The target is a CarD family transcriptional regulator from Clostridium, possibly just one domain of it: MVINEQKVFVPNYGAGIMTKVEDSKSYDVNKKYVNIFILIDNINLYIPEDRLLDYRIRNITSKENLDKAFDIIKSKPQTIEKKWSKRYKKNNDKIKEGDFFQMCEVIRDLYYLKSKGTIPPGERRILDKVENMVGSEIALLLGIKIEAALGEIRKLGK

The starting design is a 64-residue minibinder: LPHFSEEEIRAIFRDAIRQARKRFDAGDSFTVRVILFTDEGYALAFIGYAKTGDYEVLSLEKVL

A model of the two together, with the target as the first chain:
């Protein structure tokens, strides 16, 4: 792993900055950790360096993908699962997987459902979560505050 | 915590405080949140309070 700071995405936690924890006398030298500073709640994750792939930690998306992401969020969904329980599970599975475009699809679908009426509290919680996940990644990508990135995303759902 | 000594936890908090101060203007006093992942598939969540030159661990719970 590279010692310098890396911009990463952590499924279920959001975008953050990864740094290698310096070997020190305070740490027994038996294990190498990284620190990931998560933007959403200013949470410090400490993860064994050799377990990063187990948690599907990835580099953040590229700027070239941003136009595609916005197009996805603005678009009409082709199909939406009508059974609430299956839709809830499918959307949670996409968030757990943490693929950038798949999370944009969750936002698109929930914005569409919200435009047709109110959505249940469980789906409102999913929407808030996925907005923050994608918003944190865009914020880190563009070097802007997460509130500004959330504002840009939410404009797309009007 | 059989995996981590008190000294190891203290070092983690010092590092977390340093990272937080680097990443945002935390001021003299602020809350520090840490999630420590283990090799055994569980994590430990800590909440601490930092002030100039010191810190206090406020809570600890096992998660995951």

The site centers on a target strand running through I43, N44, L45, Y46 and I47, with Y13, Y33, N35, F37 and Y55 nearby. The binder's first strand pairs with it, backbone to backbone, while the binder's first helix lies against target Y46 and F37. All structures and outcomes here are model predictions, not experimental measurements. Each step makes substitutions in the reference, meaning the best binder so far.

Benchmarked against the starting reference, T38K ranks far lower for predicted binding. Binder T38, on the pairing strand, only grazes target Y33 and Y55, and the variant cannot be placed confidently. A long, charged lysine may fit poorly here, though the old contacts say little.

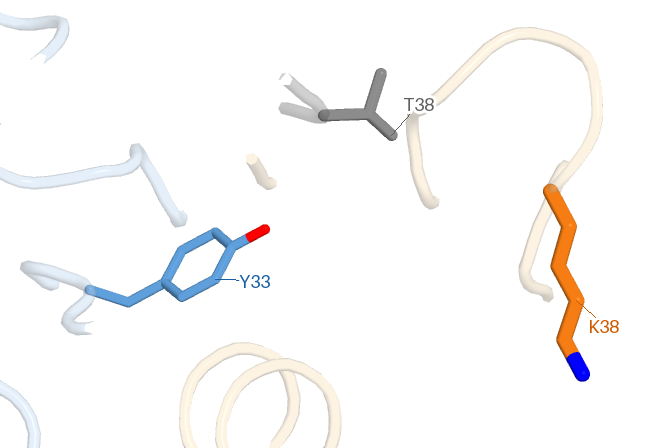
T38K on the reference pose beside target Y33, with the old side chain gray, the new one orange and target residues blue, as in the other close-ups. Each close-up shows one of several predicted models, with close polar atoms joined by dashes; the description keeps to bonds found in a majority of the models.

Relative to the reference, D15I is predicted to strongly disfavor complex formation. Binder D15, in the helix, packs against target Y46 and hydrogen-bonds to it. The variant has no reliable pose. Isoleucine's side chain cannot form that bond, suggesting that this position needs a polar group.

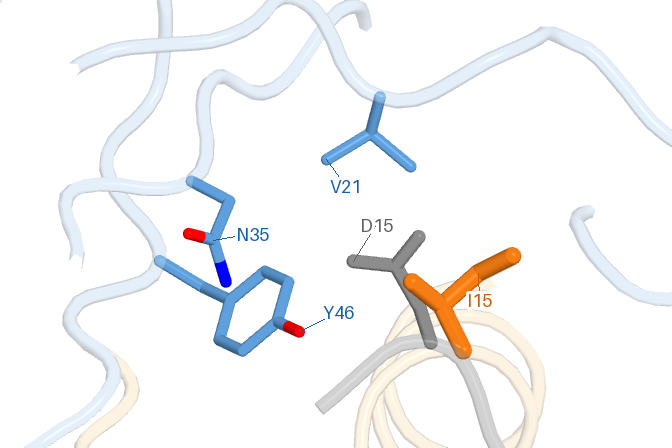
D15I on the reference pose, with target V21, N35 and Y46.

Carrying R23F, the binder is expected to attach more firmly, and this becomes the reference. Binder R23 forms a salt bridge with target E5 and rests on target I17 and F37, whereas phenylalanine finds no steady partner. Any benefit may be indirect: further along the helix, binder E8 gains a salt bridge to target K31, and binder E8 and I12 both engage target Y33.

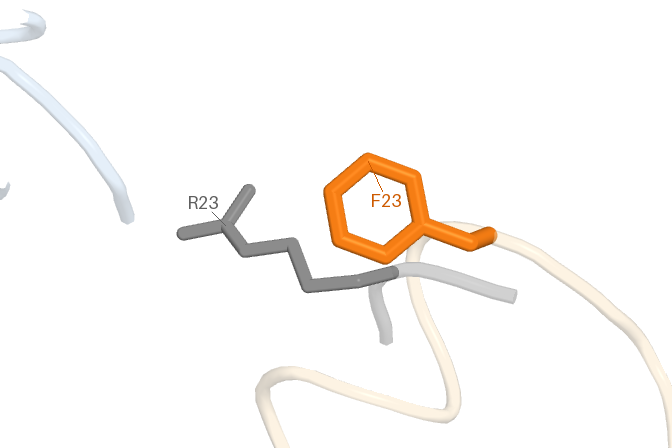
R23F, with the old binder overlaid on the new pose and no target residue near enough to draw.

Following L64Q, predicted binding is much weaker. The binder's terminal leucine packs on target Y55, while glutamine merely brushes target K96. The newly gained contacts of binder E8 and I12 also vanish, so the cost may involve a shift across the interface as well as the lost hydrophobic contact.

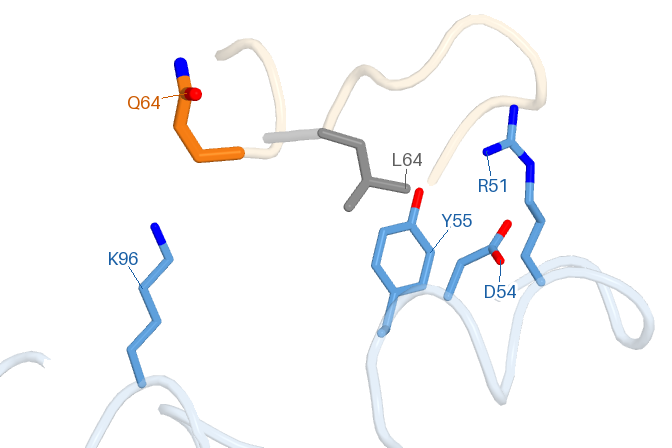
L64Q with target R51, D54, Y55 and K96.

The I12A+L36E+E40F variant ranks far below the reference for predicted binding and yields no dependable pose. Binder I12 lies against target Y27, Y33 and Y46, binder L36 against target Y33, and the loop residue E40 has no steady partner. Shrinking one hydrophobic side chain and charging another plausibly spoils the packing on these rings, but no single substitution can be blamed.

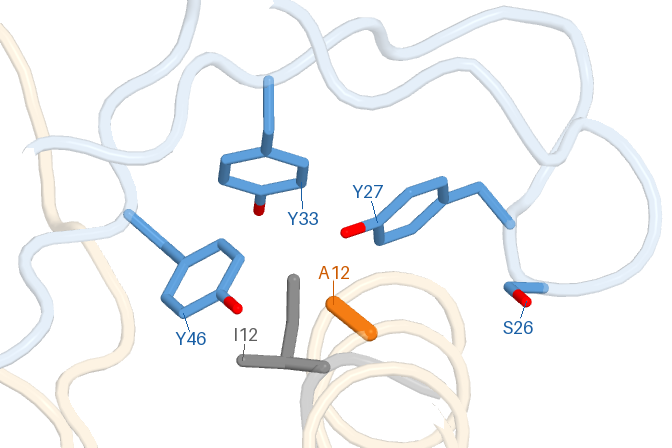
I12A on the reference pose, with target S26, Y27, Y33 and Y46.

Relative to the reference, D15H+A20H+R33K is predicted to favor complex formation, and all three substitutions carry forward. Binder H15 keeps the hydrogen bond to target Y46 and adds packing on target N35, as suits a polar ring. Binder H20, like the alanine, makes no lasting contact. Binder K33 gives up arginine's hydrogen bond to the target D41 backbone but preserves the pairing with target N44. The gain belongs to the set.

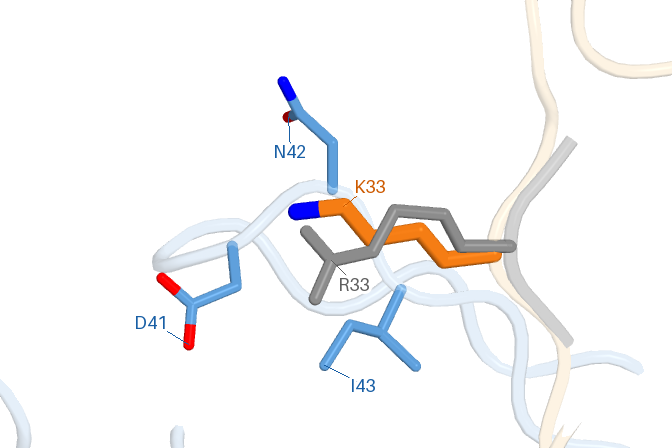
R33K with target D41, N42 and I43.

Carrying E7T+A16S+K22E, the binder is expected to attach about as firmly, so the reference stays. Binder S16 sits against target Y46 just as alanine does, and T7 only skims target D28. Binder E22 loses lysine's salt bridge to target E5, which appears dispensable, although new polar contacts from binder Q19 and D39 may compensate.

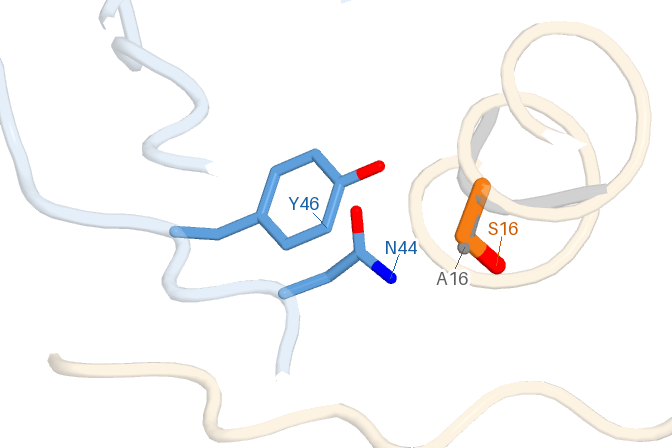
A16S with target N44 and Y46.

Following A16V+F23Y+V34I, predicted binding is far weaker. Binder Y23 gains a hydrogen bond to target E5, but V16 loses alanine's backbone hydrogen bond to target Y46, and I34 scarcely reaches that ring, on which valine packs. Binder E8 also loses target K31 and Y33. Extra bulk around target Y46 may push the partners out of alignment, though the substitutions are not separated.

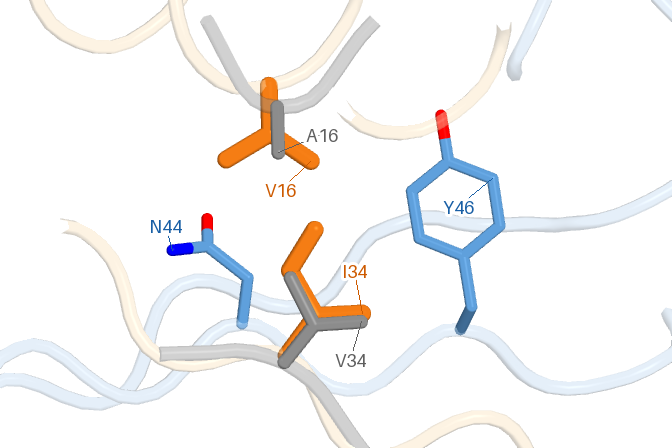
A16V+V34I with target N44 and Y46.

Benchmarked against the reference, H15D+F23R+K33P ranks about equally for predicted binding and is not kept. Binder D15 still hydrogen-bonds to target Y46, and R23 reaches target N35, F37 and N44. Even proline at binder position 33 retains the pairing with target N44, plausibly because that pairing uses the carbonyl, not the amide hydrogen that proline lacks.

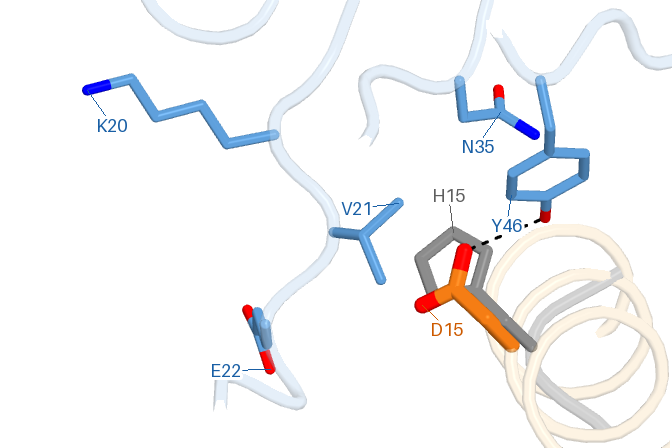
H15D with target V21, N35 and Y46.

R18K seems, in the model, to leave complex formation essentially unaffected, and the reference stands. Binder R18, in the helix, only brushes target D23, and lysine keeps the charge without a steady contact, so little is at stake.

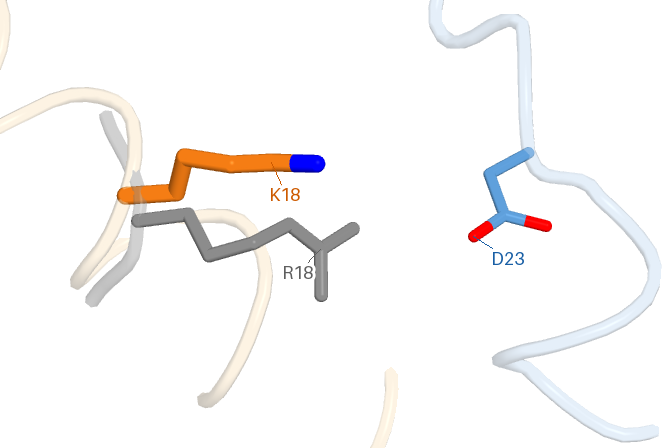
R18K with target D23.

Carrying E8D+F37V+D39E, the binder is expected to attach less firmly. The shorter binder D8 loses target K31 and Y33 and rests on target Y27 instead. Binder V37 keeps its strand pairing but no longer reaches target Y13 or L45. In the loop, binder E39 takes over a salt bridge to target K31 while approaching the like-charged target D28. Lost reach at 8 or 37 could explain the decline.

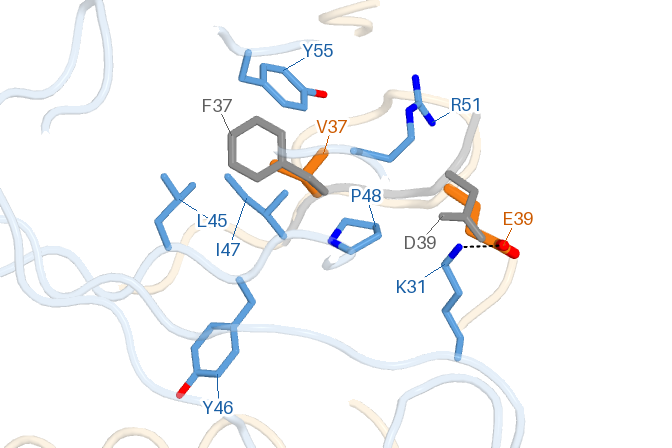
F37V+D39E with target K31, L45, Y46, I47, P48, R51 and Y55.

Following V34E, predicted binding is much weaker, with no trustworthy pose. Binder V34 packs on target Y46 from the pairing strand. Glutamate probably buries a charge there, and it is also less suited to a strand than valine.

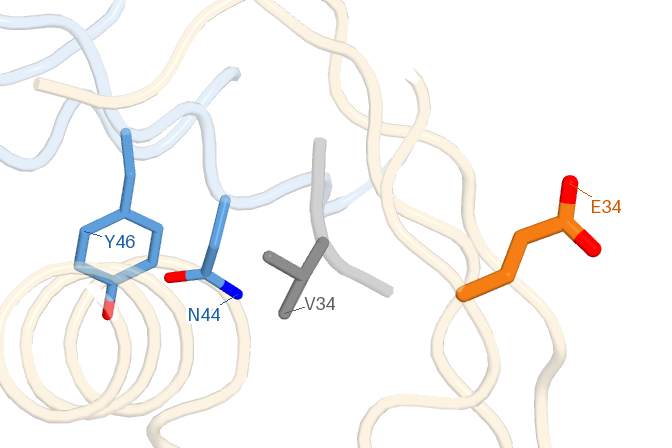
V34E on the reference pose, with target N44 and Y46.

The E7K+F37M+E40L variant ranks level with the reference for predicted binding and is set aside. Binder M37 reproduces phenylalanine's packing on target Y13, L45, Y46, I47 and Y55, suggesting that a flexible hydrophobic chain can stand in for the ring. Binder position 7 stays clear of the target, and 40 still only grazes target R51.

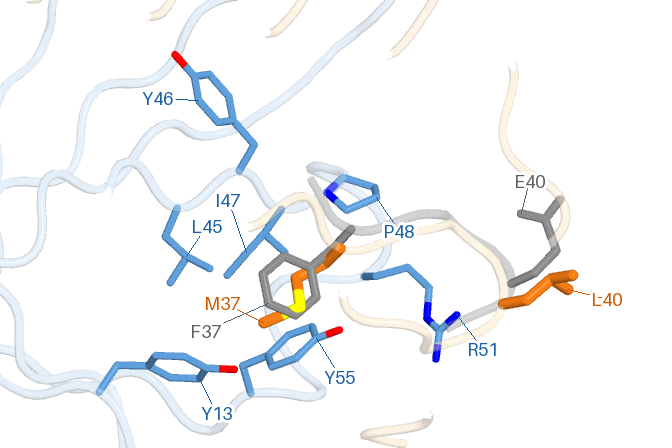
F37M+E40L with target Y13, L45, Y46, I47, R51 and Y55.

Relative to the reference, V32A is predicted to disfavor complex formation. Neither side chain steadily touches the target, yet binder E8 loses target K31 and Y33, and binder I12 also leaves Y33. Valine may support the strand or the binder's own core, and so help position the helix.

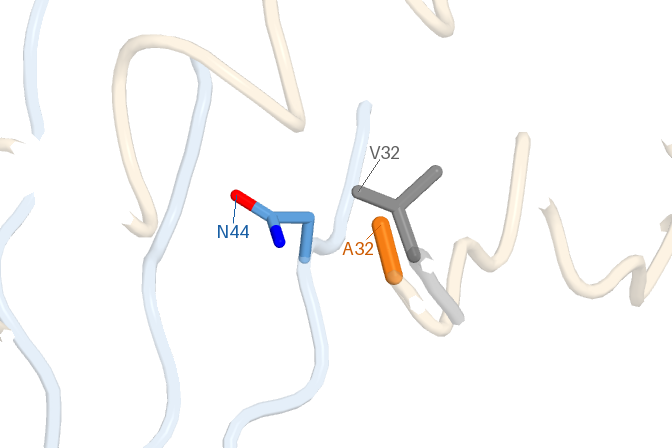
V32A with target N44.

Carrying F23G, the binder is expected to attach with similar firmness, and the reference is unchanged. Binder F23 barely reaches target E5, and glycine has no stable contact. The ring itself therefore seems unlikely to account for the earlier gain from R23F.

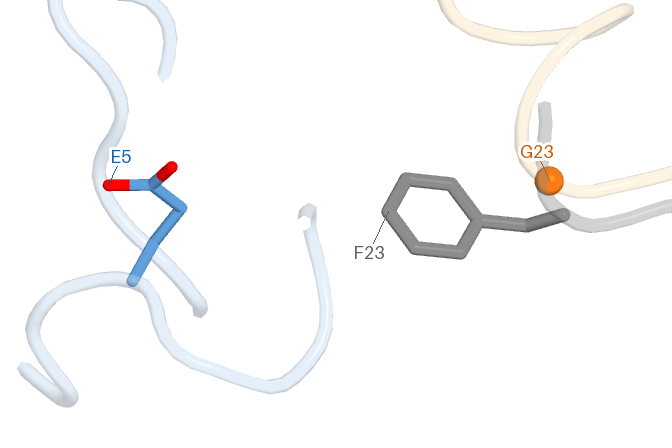
F23G with target E5.

Following F24L+F37L+E40D, predicted binding is about as strong as before, and the variant is not adopted. Binder L24 still covers target F37 and adds target N42. Binder L37 loses target Y13 but holds target L45, I47 and Y55, while D40 remains marginal. Leucine appears adequate at both hydrophobic positions, perhaps helped by new hydrogen bonds from binder Q19.

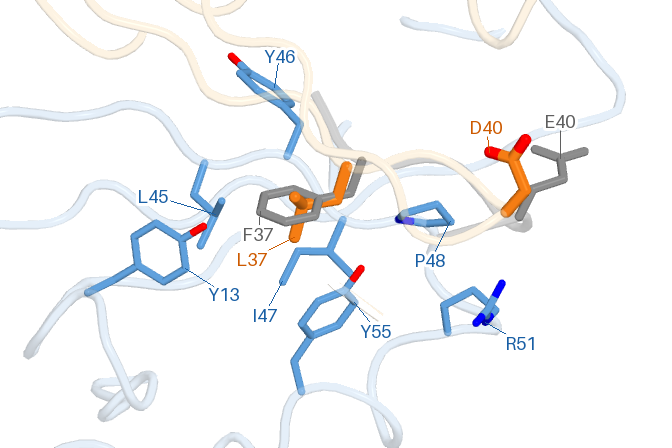
F37L+E40D with target Y13, L45, I47, R51 and Y55.

Benchmarked against the reference, E7K+E8Q+L64I ranks about the same for predicted binding, so nothing carries forward. Binder K7 has no steady partner, and I64 packs on target D54 and Y55 as leucine does. Neutral Q8 loses the salt bridge to target K31, but binder D39 picks one up. The bridge from position 8 thus appears replaceable.

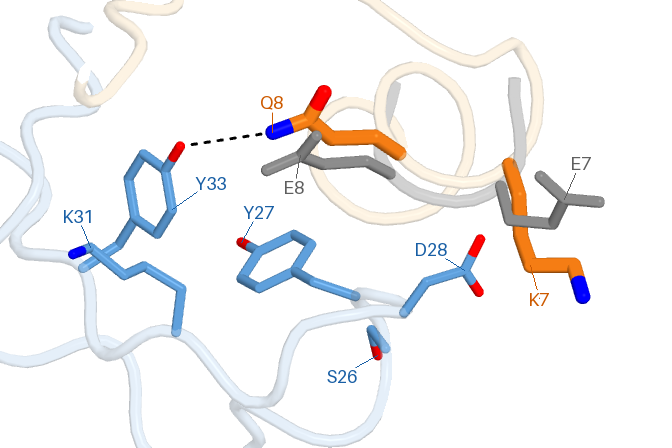
E7K+E8Q with target Y27, D28, K31 and Y33.

Relative to the reference, F23R+T38N+L64Q is predicted to favor complex formation, and it becomes the new reference. Binder R23 packs on target F37, N38 just touches target P48, and Q64 abandons target D54 and Y55 for a glancing contact with R51. These contacts do not explain the gain. L64Q alone fares badly in an earlier background, so its effect seems to depend on the rest of the sequence.

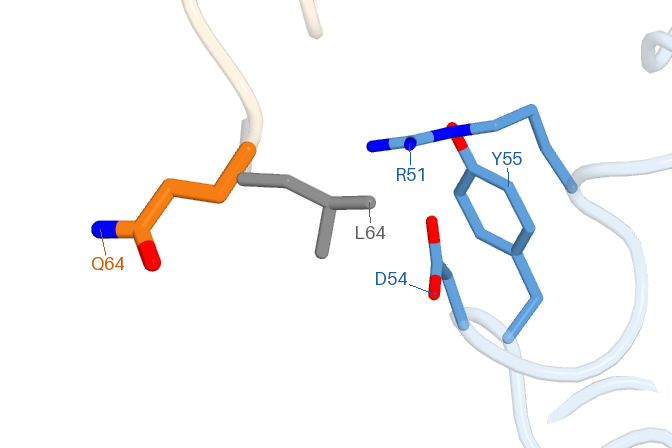
L64Q with target R51, D54 and Y55.

Carrying Q19Y, the binder is expected to attach about as firmly, and the reference holds. Binder Q19 has no steady partner, whereas tyrosine packs on target F37. Binder R23 and F24 already cover that ring, so further packing may add little.

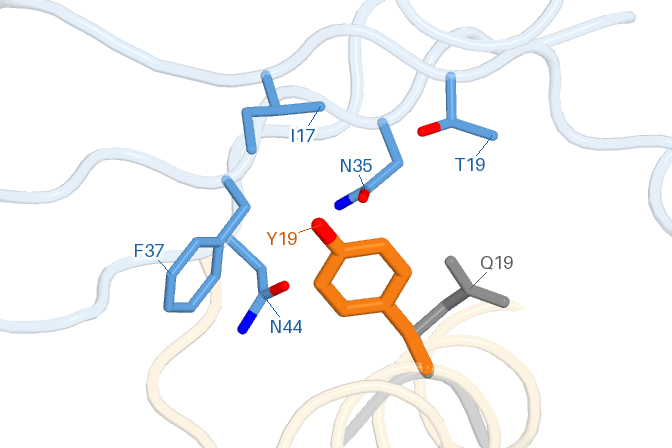
Q19Y with target I17, T19, N35, F37 and N44.

The best design overall carries D15H+A20H+R33K+T38N+L64Q, with position 23 back to arginine. It ranks far above the start for predicted binding, and its interface is modelled with confidence: LPHFSEEEIRAIFRHAIRQHRKRFDAGDSFTVKVILFNDEGYALAFIGYAKTGDYEVLSLEKVQ

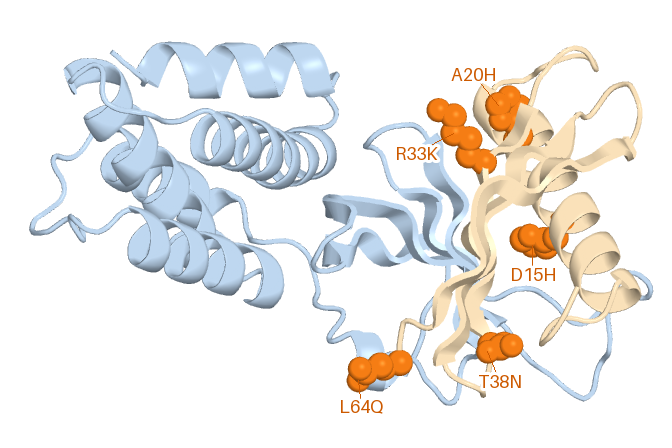
The final complex, with the target pale blue, the binder pale orange and side chains that differ from the start as orange spheres.

For this target, the predictions favor a binder strand that pairs with target N44 and Y46 through positions 33, 35 and 37. Binder I35 and a sizeable hydrophobic residue at 37 (phenylalanine, methionine or leucine) cover the patch formed by target Y13, L45, I47 and Y55. Around target Y46, the favored side chains are valine at binder 34, alanine or serine at 16, and a hydrogen-bonding histidine or aspartate at 15. Hydrophobic binder I12 and L36 meet target Y33, phenylalanine or leucine at 24 meets target F37, and an acidic side chain can pair with target K31.

The predictions argue against glutamate at binder 34, isoleucine at 15, lysine at 38 and alanine at 32 and, less certainly, against added bulk around target Y46 or weaker packing on target Y33. Binder positions 7, 18 and 19 look permissive, while 23 and 64 are best judged within the whole sequence.